The most distinctive residue of this site is a phenylalanine one position from the target's C-terminus, in a loop close to an acidic stretch and a strand face that mixes aromatic and small side chains. The target is a DUF695 domain-containing protein from Sphingomonadaceae, and the binder is an antibody Fv with a heavy chain (HC) and a light chain (LC). Structures and outcomes alike are a prediction model's reading of the interface, not laboratory measurements.

Target sequence: MGFFDWFKRRVQPPAEAAPPPAPEVLEPDTPWRVGCGDDDVWMIDPEGVRRSVALADLFAIAIEASDTGTAGLDVWWLFYGEDEDLAFSAPLGAAGQAAMVARLSTLPGFRHDRLAEATESSDVDTFVLWQRPFD

Starting binder, HC then LC: VH: EVQLLQSGAELVRPGALVKLSCKASGFTFTRSKIHWVKQRPEQGLEWFGWILPRNGKTIYDPKFQGKASITADTSSNTAYLQLSSLTSEDTAVYYCAGRINFLGGSEYWGQGTSVTVSS VL: DVLMTQTPLSLPVSLGDQASISCRSSQSLKQRPGNNPFEWYLQKPGQSPKLLIYKISRRYSGVPDRFSGSGSGTDFTLKISRVEAEDLGVYYCFQGMQLPATFGGGTKLEIK

Structure prediction before any mutation:
Amino acid sequence: MGFFDWFKRRVQPPAEAAPPPAPEVLEPDTPWRVGCGDDDVWMIDPEGVRRSVALADLFAIAIEASDTGTAGLDVWWLFYGEDEDLAFSAPLGAAGQAAMVARLSTLPGFRHDRLAEATESSDVDTFVLWQRPFD
Amino acid sequence: EVQLLQSGAELVRPGALVKLSCKASGFTFTRSKIHWVKQRPEQGLEWFGWILPRNGKTIYDPKFQGKASITADTSSNTAYLQLSSLTSEDTAVYYCAGRINFLGGSEYWGQGTSVTVSS
Amino acid sequence: DVLMTQTPLSLPVSLGDQASISCRSSQSLKQRPGNNPFEWYLQKPGQSPKLLIYKISRRYSGVPDRFSGSGSGTDFTLKISRVEAEDLGVYYCFQGMQLPATFGGGTKLEIK
């Protein structure tokens, strides 16, 4: 199944299309949030700033572990947009991650093995989970 | 065997136009940003901009956006730098560099093309 | 534009010495996960520049572990723990964090 076949099948409007989410009013100490809807993947940071990438524009998904964190490894989701530039990042373990992963893991060519490596890594590394096929 | 092969040296007159080429091999040209860099004697390195051949998008340093035109031909895996209205300040070596991996850490440079502007 | 100021401009050394090259930016360069295109290059006479360090501190493939990079904000450093003859040449720092991307003015590493 090619990417375009997957995309068209997965992004067809559902029978009960959800209304657009209202802007959230964030309380102090609100955790990072992530999600993937029918048409985009997104994050909301603790200050309430929302960033997203349309699935049609998504170029790549990676996880990067670095040793710059105050409590050991600092591990981040990285989402790359159409220009191959980083569109946004969000920490591993952000609220909503499980639902986002369930949706993203159905992308053709998504590397489930690399995701497992990234979540259990004790080393500085970058794990490419998915990259857009161009054929 | 990644390679960026640049066109040969140019000796040109002031006011002329020159088009330099940078032919890629051994990697996926359409998925690599191609950068252009100028080096004058004793002036160090100056970044001109990049092109993403897949969609033709360019980003320029504003200082060079009337002087330089960056293009790419995906059928020949070749990037081009066109320089117009040449002056002695354009006498330099011009490099192309390809960033093959969007994560960084995979980069190759051409050998450089010498351009001499002489009256 | 972000001005990248390298010091020293010339660094005479004996083989085996430690060398340290500084690069200071005119503005704080904001580090973000996955978006730290700060690099160090070496250019030998008659050659194109070669990448040594990317993402501030990561060594490019084939670069010996005697090279290390560090820094944040406005202050970045390249260190060579034991200089070898093949390390001689001109070093440039580079930032692509804020457009337009800019290079430092260069530091010539040379024998005393």
């Amino acid at each position: 199944m090619g990417f375009f076949d997957w995309f068209k099948r997965r992004v067809q409007p559902p029978a009960e299309a959800a209304p657009p989410p209202a802007p959230e009013v964030l309380e102090p100490d609100t955790p990072w949030r992530v999600g993937c809807g029918d048409d985009d993947v997104w994050m909301i940071d603790p200050e309430g700033v929302r960033r997203s990438v349309a699935l049609a524009d998504l170029f790549a998904i990676a996880i990067e572990a670095s040793d710059t964190g105050t409590a050991g490894l600092d591990v981040w989701w990285l989402f790359y947009g159409e220009d191959e530039d980083l569109a946004f990042s969000a920490p591993l373990g952000a609220a909503g991650q499980a639902a986002m992963v369930a949706r993203l893991s159905t992308l053709p060519g998504f590397r489930h093995d690399r995701l497992a490596e990234a979540t259990e890594s004790s080393d500085v590394d970058t794990f490419v989970l998915w990259q857009r096929p161009f054929d | 065997e990644v390679q960026l092969l640049q066109s040969g040296a140019e000796l040109v007159r002031p006011g002329a136009l020159v088009k330099l080429s940078c032919k890629a091999s051994g990697f996926t040209f359409t998925r690599s940003k191609i950068h252009w860099v100028k080096q004058r004697p004793e002036q160090g390195l100056e970044w001109f901009g990049w092109i993403l051949p897949r969609n033709g998008k360019t980003i320029y340093d504003p200082k060079f956006q009337g002087k330089a035109s960056i293009t790419a031909d995906t059928s020949s895996n070749t990037a081009y730098l066109q320089l117009s209205s040449l002056t002695s300040e354009d006498t330099a070596v011009y490099y192309c560099a390809g960033r093959i991996n969007f994560l960084g850490g995979s980069e190759y440079w051409g050998q450089g093309t010498s351009v001499t502007v002489s009256s | 534009d972000v001005l990248m100021t390298q010091t020293p401009l010339s660094l005479p050394v004996s083989l085996g010495d430690q060398a340290s090259i500084s690069c200071r930016s005119s503005q704080s360069l904001k580090q973000r996960p996955g978006n730290n295109p700060f690099e160090w290059y070496l250019q030998k006479p008659g050659q194109s520049p070669k990448l040594l360090i990317y993402k501030i501190s990561r060594r490019y493939s084939g670069v010996p572990d005697r090279f290390s990079g560090s820094g944040s904000g406005t202050d970045f450093t390249l260190k060579i723990s034991r200089v070898e003859a093949e390390d001689l040449g001109v070093y440039y720092c580079f930032q692509g964090m804020q457009l337009p991307a800019t290079f430092g003015g260069g530091t010539k590493l040379e024998i005393k």

Residues are numbered sequentially along each chain. In the starting model, HC Arg31 and HC Arg54 lay against that phenylalanine, target Phe134. HC Lys33, Arg54 and Lys57 formed salt bridges with target Asp85, Glu84 and Asp83 respectively, and HC Leu52 rested on Asp83 and Glu84. HC Phe102 and Leu103 covered the strand face around target Tyr80. On the light chain, Pro33 met target Trp76, while Lys55 and Arg58 paired with Glu64.

## Step 1: HC 31 and LC 32

The replacements were HC arginine 31 to serine and LC arginine 32 to valine. HC Arg31 had lain against target Phe134, and LC Arg32 had come only marginally near Phe88. The variant behaved as an improved binder in the prediction, and both replacements were carried forward. Ser31 kept its contact with Phe134, and Val32 sat at the fringe of target Leu86 and Ser89. Neither arginine had an acidic partner, so losing two unpaired charges may have helped; the two effects cannot be separated.

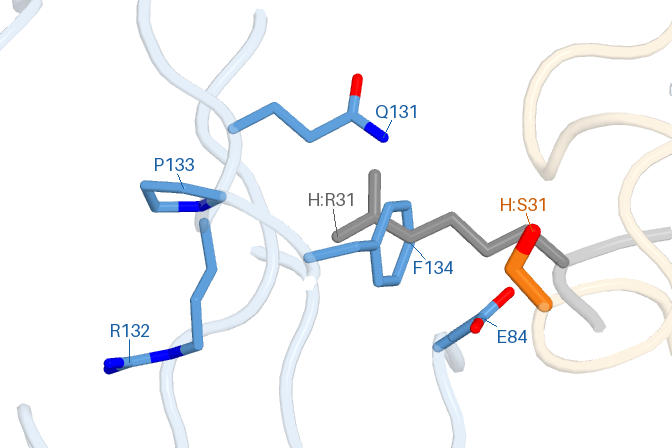
HC arginine 31 to serine near target Phe134 and Arg132, with the old side chain in gray, the new one in orange and target residues in blue. These views use one predicted model apiece and draw its polar contacts as dashes; some don't hold up in repeat predictions, and the text doesn't count them.

## Step 2: HC 52, LC 34 and LC 94

HC leucine 52 to arginine was combined with LC glycine 34 to serine and LC phenylalanine 94 to tyrosine. Leu52 had rested on target Asp83 and Glu84, Gly34 had only grazed the strand face, and Phe94 had no steady contact. The predicted binding outcome, with the running best as the point of comparison, was a loss. Arg52 gained a salt bridge with Glu84 and a hydrogen bond to the backbone of Asp83, but LC Pro33 lost its contact with Trp76 and its backbone hydrogen bond to Ser89. The added charge pairing apparently did not compensate.

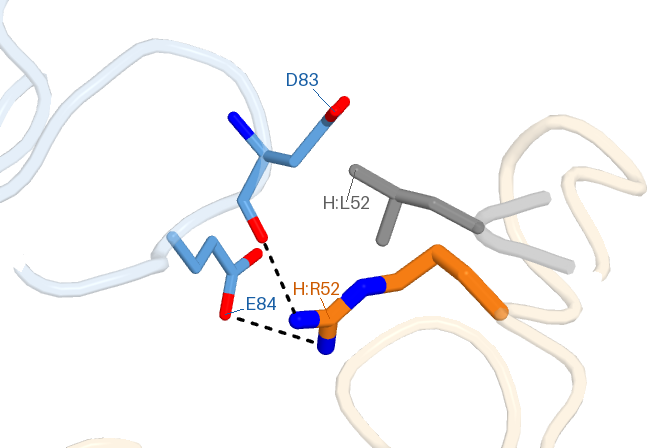
HC leucine 52 to arginine beside target Asp83 and Glu84.

## Step 3: HC 52, LC 39 and LC 99

HC leucine 52 to histidine was tried with LC glutamate 39 to methionine and LC leucine 99 to glutamate. Leu52 again started on target Asp83 and Glu84; neither light-chain residue had a steady contact. In this binder, the set was predicted to reduce binding. His52 kept only Asp83, and HC Arg54 lost its salt bridge with Glu84, although HC Phe102 regained target Gln131. Met39 came marginally near Gly2, and Glu99 touched nothing. The weakened hold on Glu84 probably contributed.

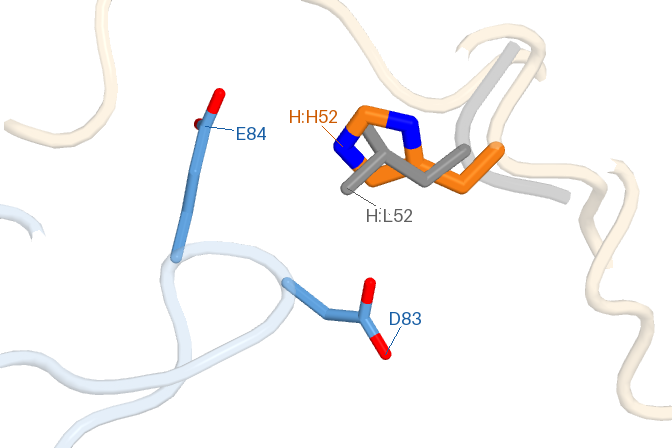
HC leucine 52 to histidine beside target Asp83 and Glu84.

## Step 4: HC 52 and HC 102

Two heavy-chain replacements were made: leucine 52 to tyrosine and phenylalanine 102 to tyrosine. Leu52 had covered target Asp83 and Glu84, and Phe102 had sat against Phe59, Ala60 and Tyr80. The pair was modelled as rendering the binder less sticky toward the target. Tyr52 kept both contacts and added a hydrogen bond to Glu84. Tyr102, however, now met only Gln131, and HC Arg54 exchanged its salt bridge with Glu84 for an unfavorable approach to target Arg132. The added hydroxyl may have suited the aromatic patch poorly.

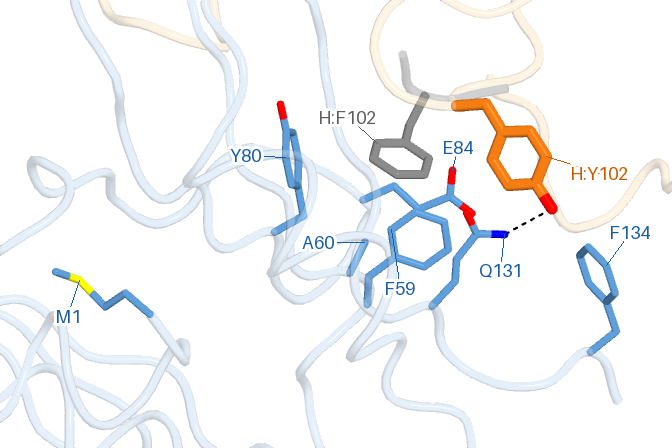
HC phenylalanine 102 to tyrosine among target Phe59, Ala60, Tyr80 and Gln131.

## Step 5: HC 33, HC 99 and LC 37

HC lysine 33 to arginine was joined by HC arginine 99 to isoleucine and LC proline 37 to lysine. Lys33 had formed a salt bridge with target Asp85; the other two residues had no steady contact. With these replacements, the binder's engagement with the target was expected to be preserved, about level with the running best, and none was carried forward. Arg33 kept the salt bridge and added a hydrogen bond to the backbone of Asp83, while Ile99 and Lys37 still touched nothing. The contacts do not show why the extra bond brought no predicted benefit.

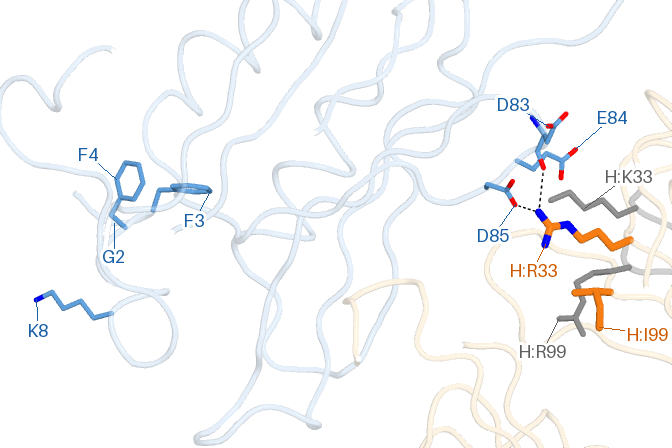
HC lysine 33 to arginine and arginine 99 to isoleucine, with target Asp83, Glu84 and Asp85.

## Step 6: HC 33, HC 97 and LC 33

HC lysine 33 to arginine returned, now with HC alanine 97 to tyrosine and LC proline 33 to isoleucine. Lys33 had its salt bridge with target Asp85, Ala97 had no steady contact, and LC Pro33 met Trp76 and made a backbone hydrogen bond to Ser89. The variant behaved as a severely compromised binder in the prediction. Arg33 bridged both Glu84 and Asp85, but HC Arg54 lost Glu84 and LC Arg58 lost Glu64. Ile33 touched Glu64 and Trp76 without the bond to Ser89. Since the same change at HC 33 had been neutral in other company, the harm more likely came from its partners or the combination.

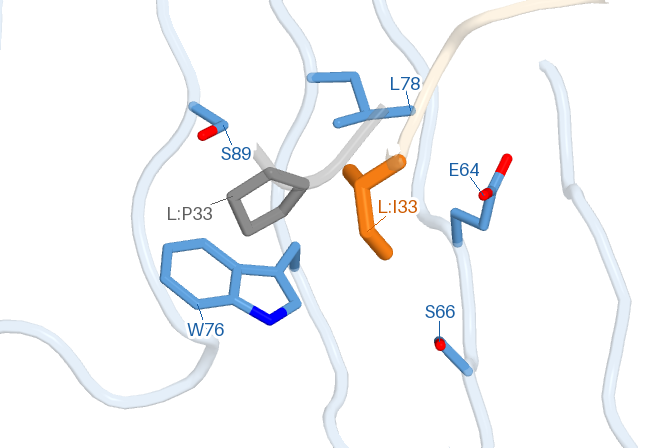
LC proline 33 to isoleucine near target Glu64, Trp76 and Ser89.

## Step 7: HC 33, LC 37 and LC 54

HC lysine 33 to arginine was tried a third time, with LC proline 37 to isoleucine and LC tyrosine 54 to phenylalanine. Lys33 held target Asp85, and neither light-chain residue had a steady contact. The predicted outcome, measured against the running best, was a gain, and all three replacements were carried forward. Arg33 again added the hydrogen bond to the backbone of Asp83. Elsewhere, HC Phe102 met Gln131, the LC Gly34 backbone bonded to Tyr80, and LC Lys55 lay along Glu64. Arginine's larger charged group suits this acidic stretch, but the contacts do not reveal which replacement mattered.

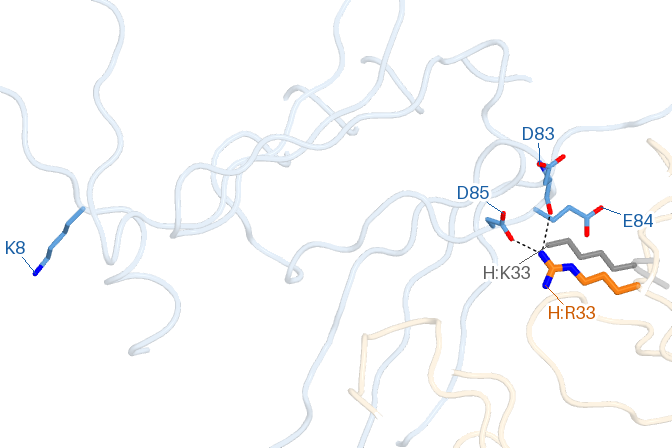
HC lysine 33 to arginine beside target Asp83, Glu84 and Asp85.

## Step 8: HC 31, HC 33 and HC 52

Three heavy-chain replacements came together: serine 31 to arginine, arginine 33 to glycine and leucine 52 to arginine. Ser31 had touched target Phe59 and Phe134, Arg33 had held Asp83 and Asp85, and Leu52 had rested on Asp83 and Glu84. In this binder, the set was predicted to reduce binding greatly. Arg31 kept only Phe134, and Gly33 touched nothing. Arg52 paired with Glu84 but came close to the like charge of Lys8. HC Lys57 also lost its packing against Asp83. Glycine has no charged side chain to offer the acidic residues, a likely part of the loss.

## Step 9: HC 54 and LC 58

HC arginine 54 to lysine was paired with LC arginine 58 to tyrosine. HC Arg54 had bridged target Glu84 and touched Phe134; LC Arg58 had bridged Glu64, hydrogen-bonded to Thr126 and lain against Val124 and Asp125. The pair was modelled as making the binder far less sticky toward the target. Lys54 kept the salt bridge but lost Phe134, and Tyr58 kept only Val124. Tyrosine carries no positive charge to pair with Glu64, which probably hurt.

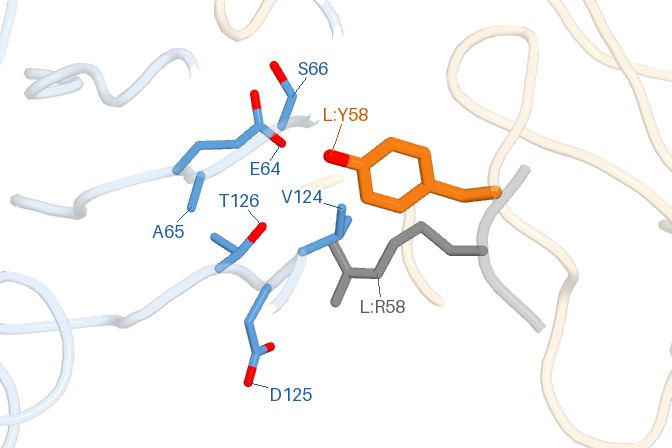
LC arginine 58 to tyrosine near target Glu64, Val124 and Thr126.

## Step 10: HC 33, HC 54 and LC 58

HC arginine 33 to aspartate, HC arginine 54 to tyrosine and LC arginine 58 to glutamine removed three positive charges at once. The first had held target Asp83 and Asp85, the second Glu84 and Phe134, and the third Glu64, Val124, Asp125 and Thr126. With them, engagement was expected to be badly impaired. The model could not place the complex reliably, so no new contacts can be read. Aspartate facing an acidic stretch would be expected to repel it.

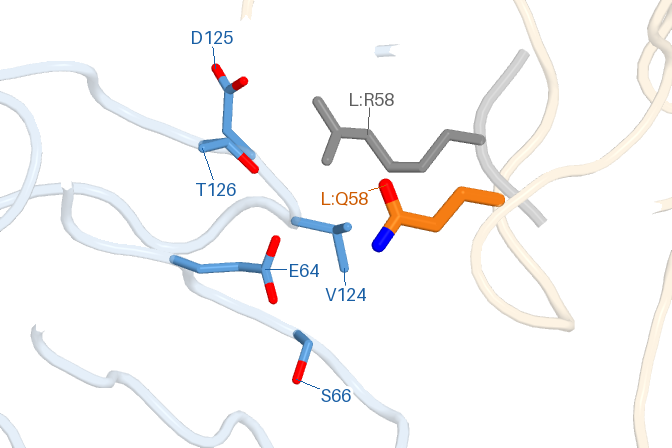
LC arginine 58 to glutamine near target Glu64, Val124, Asp125 and Thr126.

## Step 11: HC 103, LC 32 and LC 34

HC leucine 103 to tryptophan was combined with LC valine 32 to leucine and LC glycine 34 to tryptophan. Leu103 had sat on target Tyr80 and Thr126, Val32 had grazed Leu86, and the Gly34 backbone had bonded to Tyr80. The variant behaved as a severely compromised binder in the prediction, and its pose was different. Trp103 reached Ala60, Ala62, Tyr80, Thr126, Val128 and Gln131, and Trp34 covered Trp76, Leu78, Leu86 and Ser89, while Leu32 had no steady contact. Despite the wider contact, two bulky side chains may have been too much for the original fit.

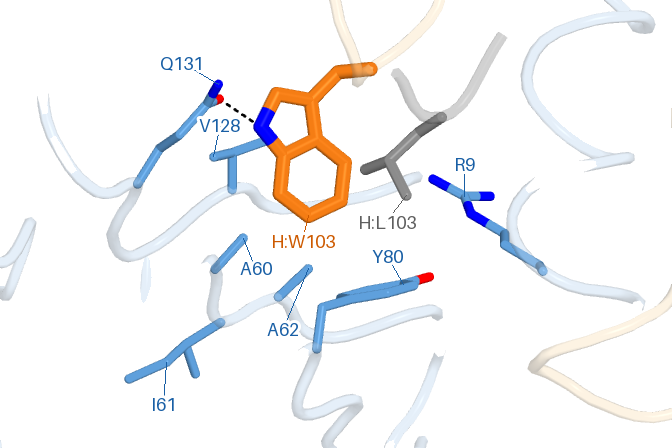
HC leucine 103 to tryptophan among target Ala60, Ala62, Tyr80, Val128 and Gln131.

## Step 12: HC 31, LC 30 and LC 32

HC serine 31 to arginine was tried with LC lysine 30 to proline and LC valine 32 to glutamate. Ser31 had touched target Phe59 and Phe134, Lys30 nothing steady, and Val32 only the edge of Leu86. The predicted outcome against the running best was a loss. Arg31 kept Phe134 but not Phe59, Pro30 made no contact, and Glu32 came marginally near Arg51 and Leu86. Arg31 again found no acidic partner, a plausible but unisolated cause.

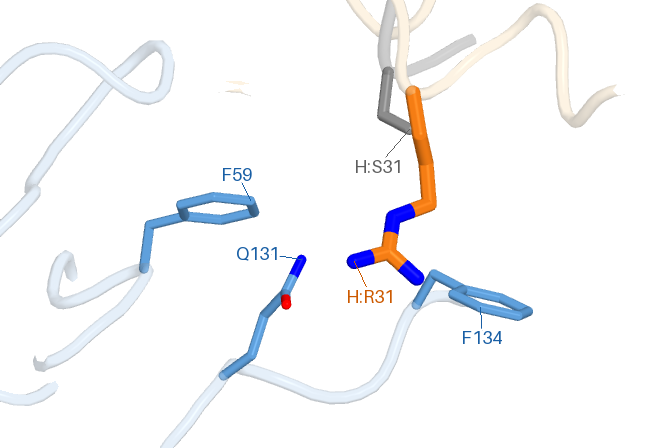
HC serine 31 to arginine, with the old binder laid onto the new pose near target Phe59, Gln131 and Phe134.

## Step 13: HC 33 and LC 58

HC arginine 33 to tyrosine accompanied LC arginine 58 to glutamine. Arg33 had held target Asp83 and Asp85; Arg58 had engaged Glu64, Val124, Asp125 and Thr126. In this binder, the pair was predicted to reduce binding greatly. Tyr33 came only marginally near Glu84, Gln58 kept Val124 alone, and the LC Gly34 backbone bond moved from Tyr80 to Glu64. Two neutral side chains had replaced two charged ones at acidic contacts, which likely explains much of the drop.

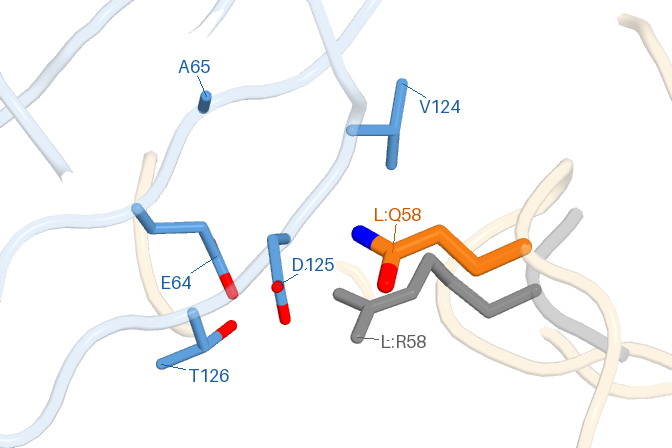
LC arginine 58 to glutamine near target Glu64, Val124, Asp125 and Thr126.

## Step 14: HC 103, HC 106 and HC 107

Three heavy-chain replacements were made: leucine 103 to phenylalanine, serine 106 to threonine and glutamate 107 to aspartate. Leu103 had sat on target Tyr80 and Thr126; the other two had no steady contact. The set was modelled as making the binder stickier toward the target, and all three were carried forward. Phe103 added Ala60, Ala62 and Val128 to its contacts. HC Phe102 gained Glu84 and gave up Gln131, and LC Arg58 lost Asp125. The larger aromatic ring probably covered more of the nonpolar strand face.

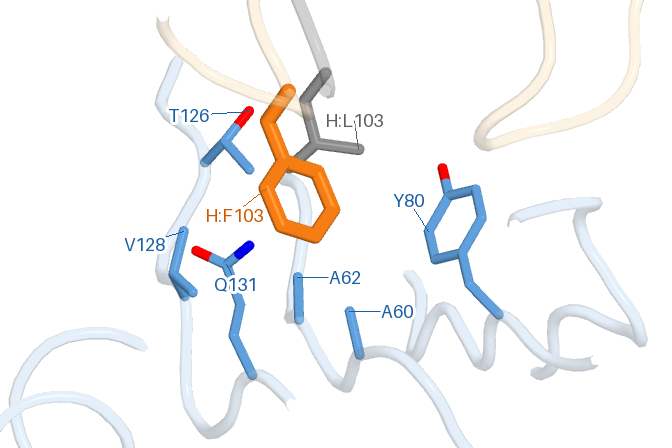
HC leucine 103 to phenylalanine among target Ala60, Ala62, Tyr80, Thr126 and Val128.

## Step 15: HC 57, HC 102 and LC 58

HC lysine 57 to arginine, HC phenylalanine 102 to tyrosine and LC arginine 58 to lysine were tried together. Lys57 had paired with target Asp83, Phe102 had covered Phe59, Tyr80 and Glu84, and Arg58 had touched Val124 and hydrogen-bonded to Thr126. With these replacements, engagement was expected to be badly impaired. Arg57 kept Asp83 and added a salt bridge with Asp85, but Tyr102 kept only Tyr80, and Lys58 made no more than marginal contact with Val124. The contacts lost at 102 and 58 probably outweighed the added charge pair.

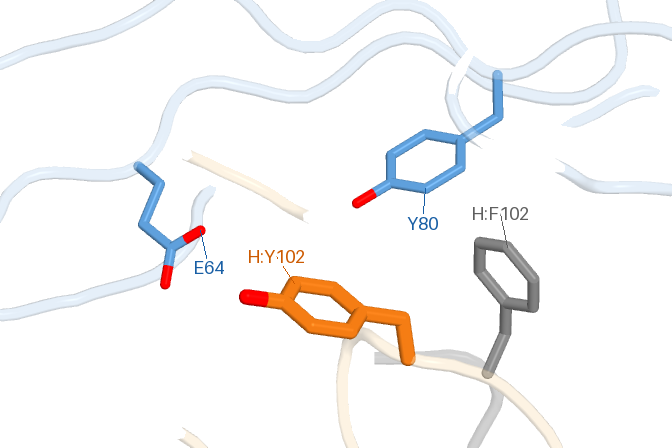
HC phenylalanine 102 to tyrosine, with the old binder laid onto the new pose near target Glu64 and Tyr80.

## Step 16: HC 54, HC 103 and LC 58

HC arginine 54 to asparagine and HC phenylalanine 103 to leucine were joined by LC arginine 58 to asparagine. Arg54 had held target Glu84 and Phe134, Phe103 had covered Ala60, Ala62, Tyr80, Thr126 and Val128, and Arg58 had met Val124 and Thr126. The variant behaved as a severely compromised binder in the prediction. Asn54 kept only Phe134, Leu103 shrank back to Tyr80 and Thr126, and Asn58 lost all steady contact. Smaller, uncharged side chains likely left both the acidic and nonpolar areas less well served.

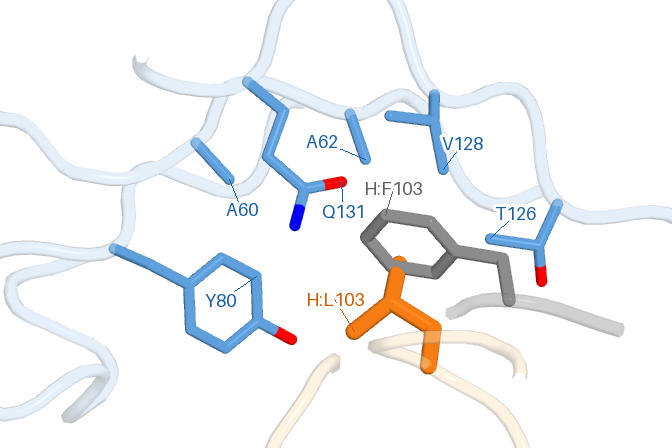
HC phenylalanine 103 to leucine among target Ala60, Ala62, Tyr80, Thr126 and Val128.

## Step 17: HC 31 and LC 34

HC serine 31 to tryptophan was paired with LC glycine 34 to isoleucine. Ser31 had touched target Phe59 and Phe134, and the Gly34 backbone had bonded to Tyr80. The predicted outcome against the running best was a large loss. Trp31 kept both phenylalanines and added Arg132, whereas Ile34 lay against Leu78 without the backbone bond, and LC Arg58 lost Val124. Added bulk at either position may have disturbed the fit, but the contacts do not settle which.

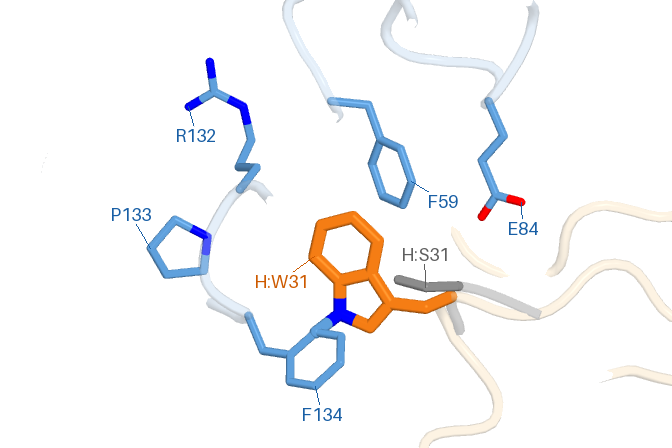
HC serine 31 to tryptophan, with the old binder laid onto the new pose near target Phe59, Arg132 and Phe134.

## Overall best and what the target wants

The best design was the one reached at step 14. It carried HC Ser31, Arg33, Phe103, Thr106 and Asp107, and LC Val32, Ile37 and Phe54, and was predicted to bind far better than the starting binder.

Final binder, HC then LC: VH: EVQLLQSGAELVRPGALVKLSCKASGFTFTSSRIHWVKQRPEQGLEWFGWILPRNGKTIYDPKFQGKASITADTSSNTAYLQLSSLTSEDTAVYYCAGRINFFGGTDYWGQGTSVTVSS VL: DVLMTQTPLSLPVSLGDQASISCRSSQSLKQVPGNNIFEWYLQKPGQSPKLLIFKISRRYSGVPDRFSGSGSGTDFTLKISRVEAEDLGVYYCFQGMQLPATFGGGTKLEIK

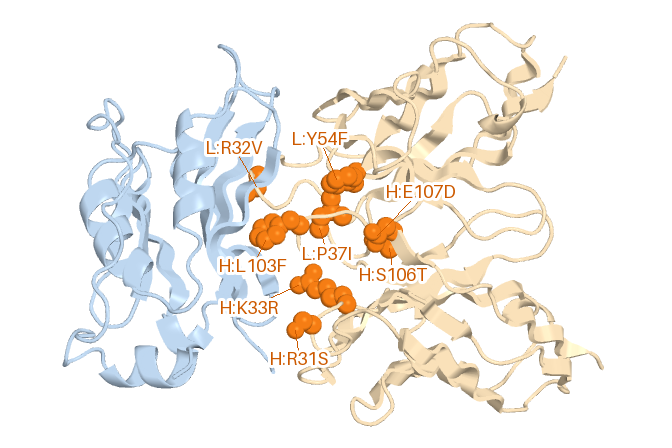
The whole final complex, with the target in pale blue, the binder in pale orange and the side chains that differ from the start as orange spheres.

The predictions favored positive charge facing the acidic stretch. At HC 33, arginine was retained in the best design, although lysine to arginine was neutral in one combination and part of a large loss in another; glycine, aspartate and tyrosine all accompanied large losses. HC Arg54 and LC Arg58 also looked worth keeping, since every set that replaced either was predicted to be far worse. Position 54 never changed without 58, however, so their separate weights remain unknown. HC Lys57 paired with target Asp83 throughout the best design, and its one replacement was not isolated.

The strand face around target Tyr80 favored aromatic, nonpolar side chains. Phenylalanine at HC 103 looked better than leucine, while tryptophan came with a changed pose. Phenylalanine at HC 102 fared better than tyrosine in both combinations tried. HC Leu52 was best left alone, as arginine, histidine and tyrosine all appeared in losing sets even when they added polar contacts.

Small residues seemed to suit HC 31 and LC 34. Arginine and tryptophan at the first, and serine, tryptophan and isoleucine at the second, all accompanied losses, though never alone. LC Pro33 also merits caution, because its one replacement came with a large predicted loss. What the predictions advise against is acid or lost charge beside the acidic stretch, polar groups on the aromatic patch, and bulk where a small residue already fits.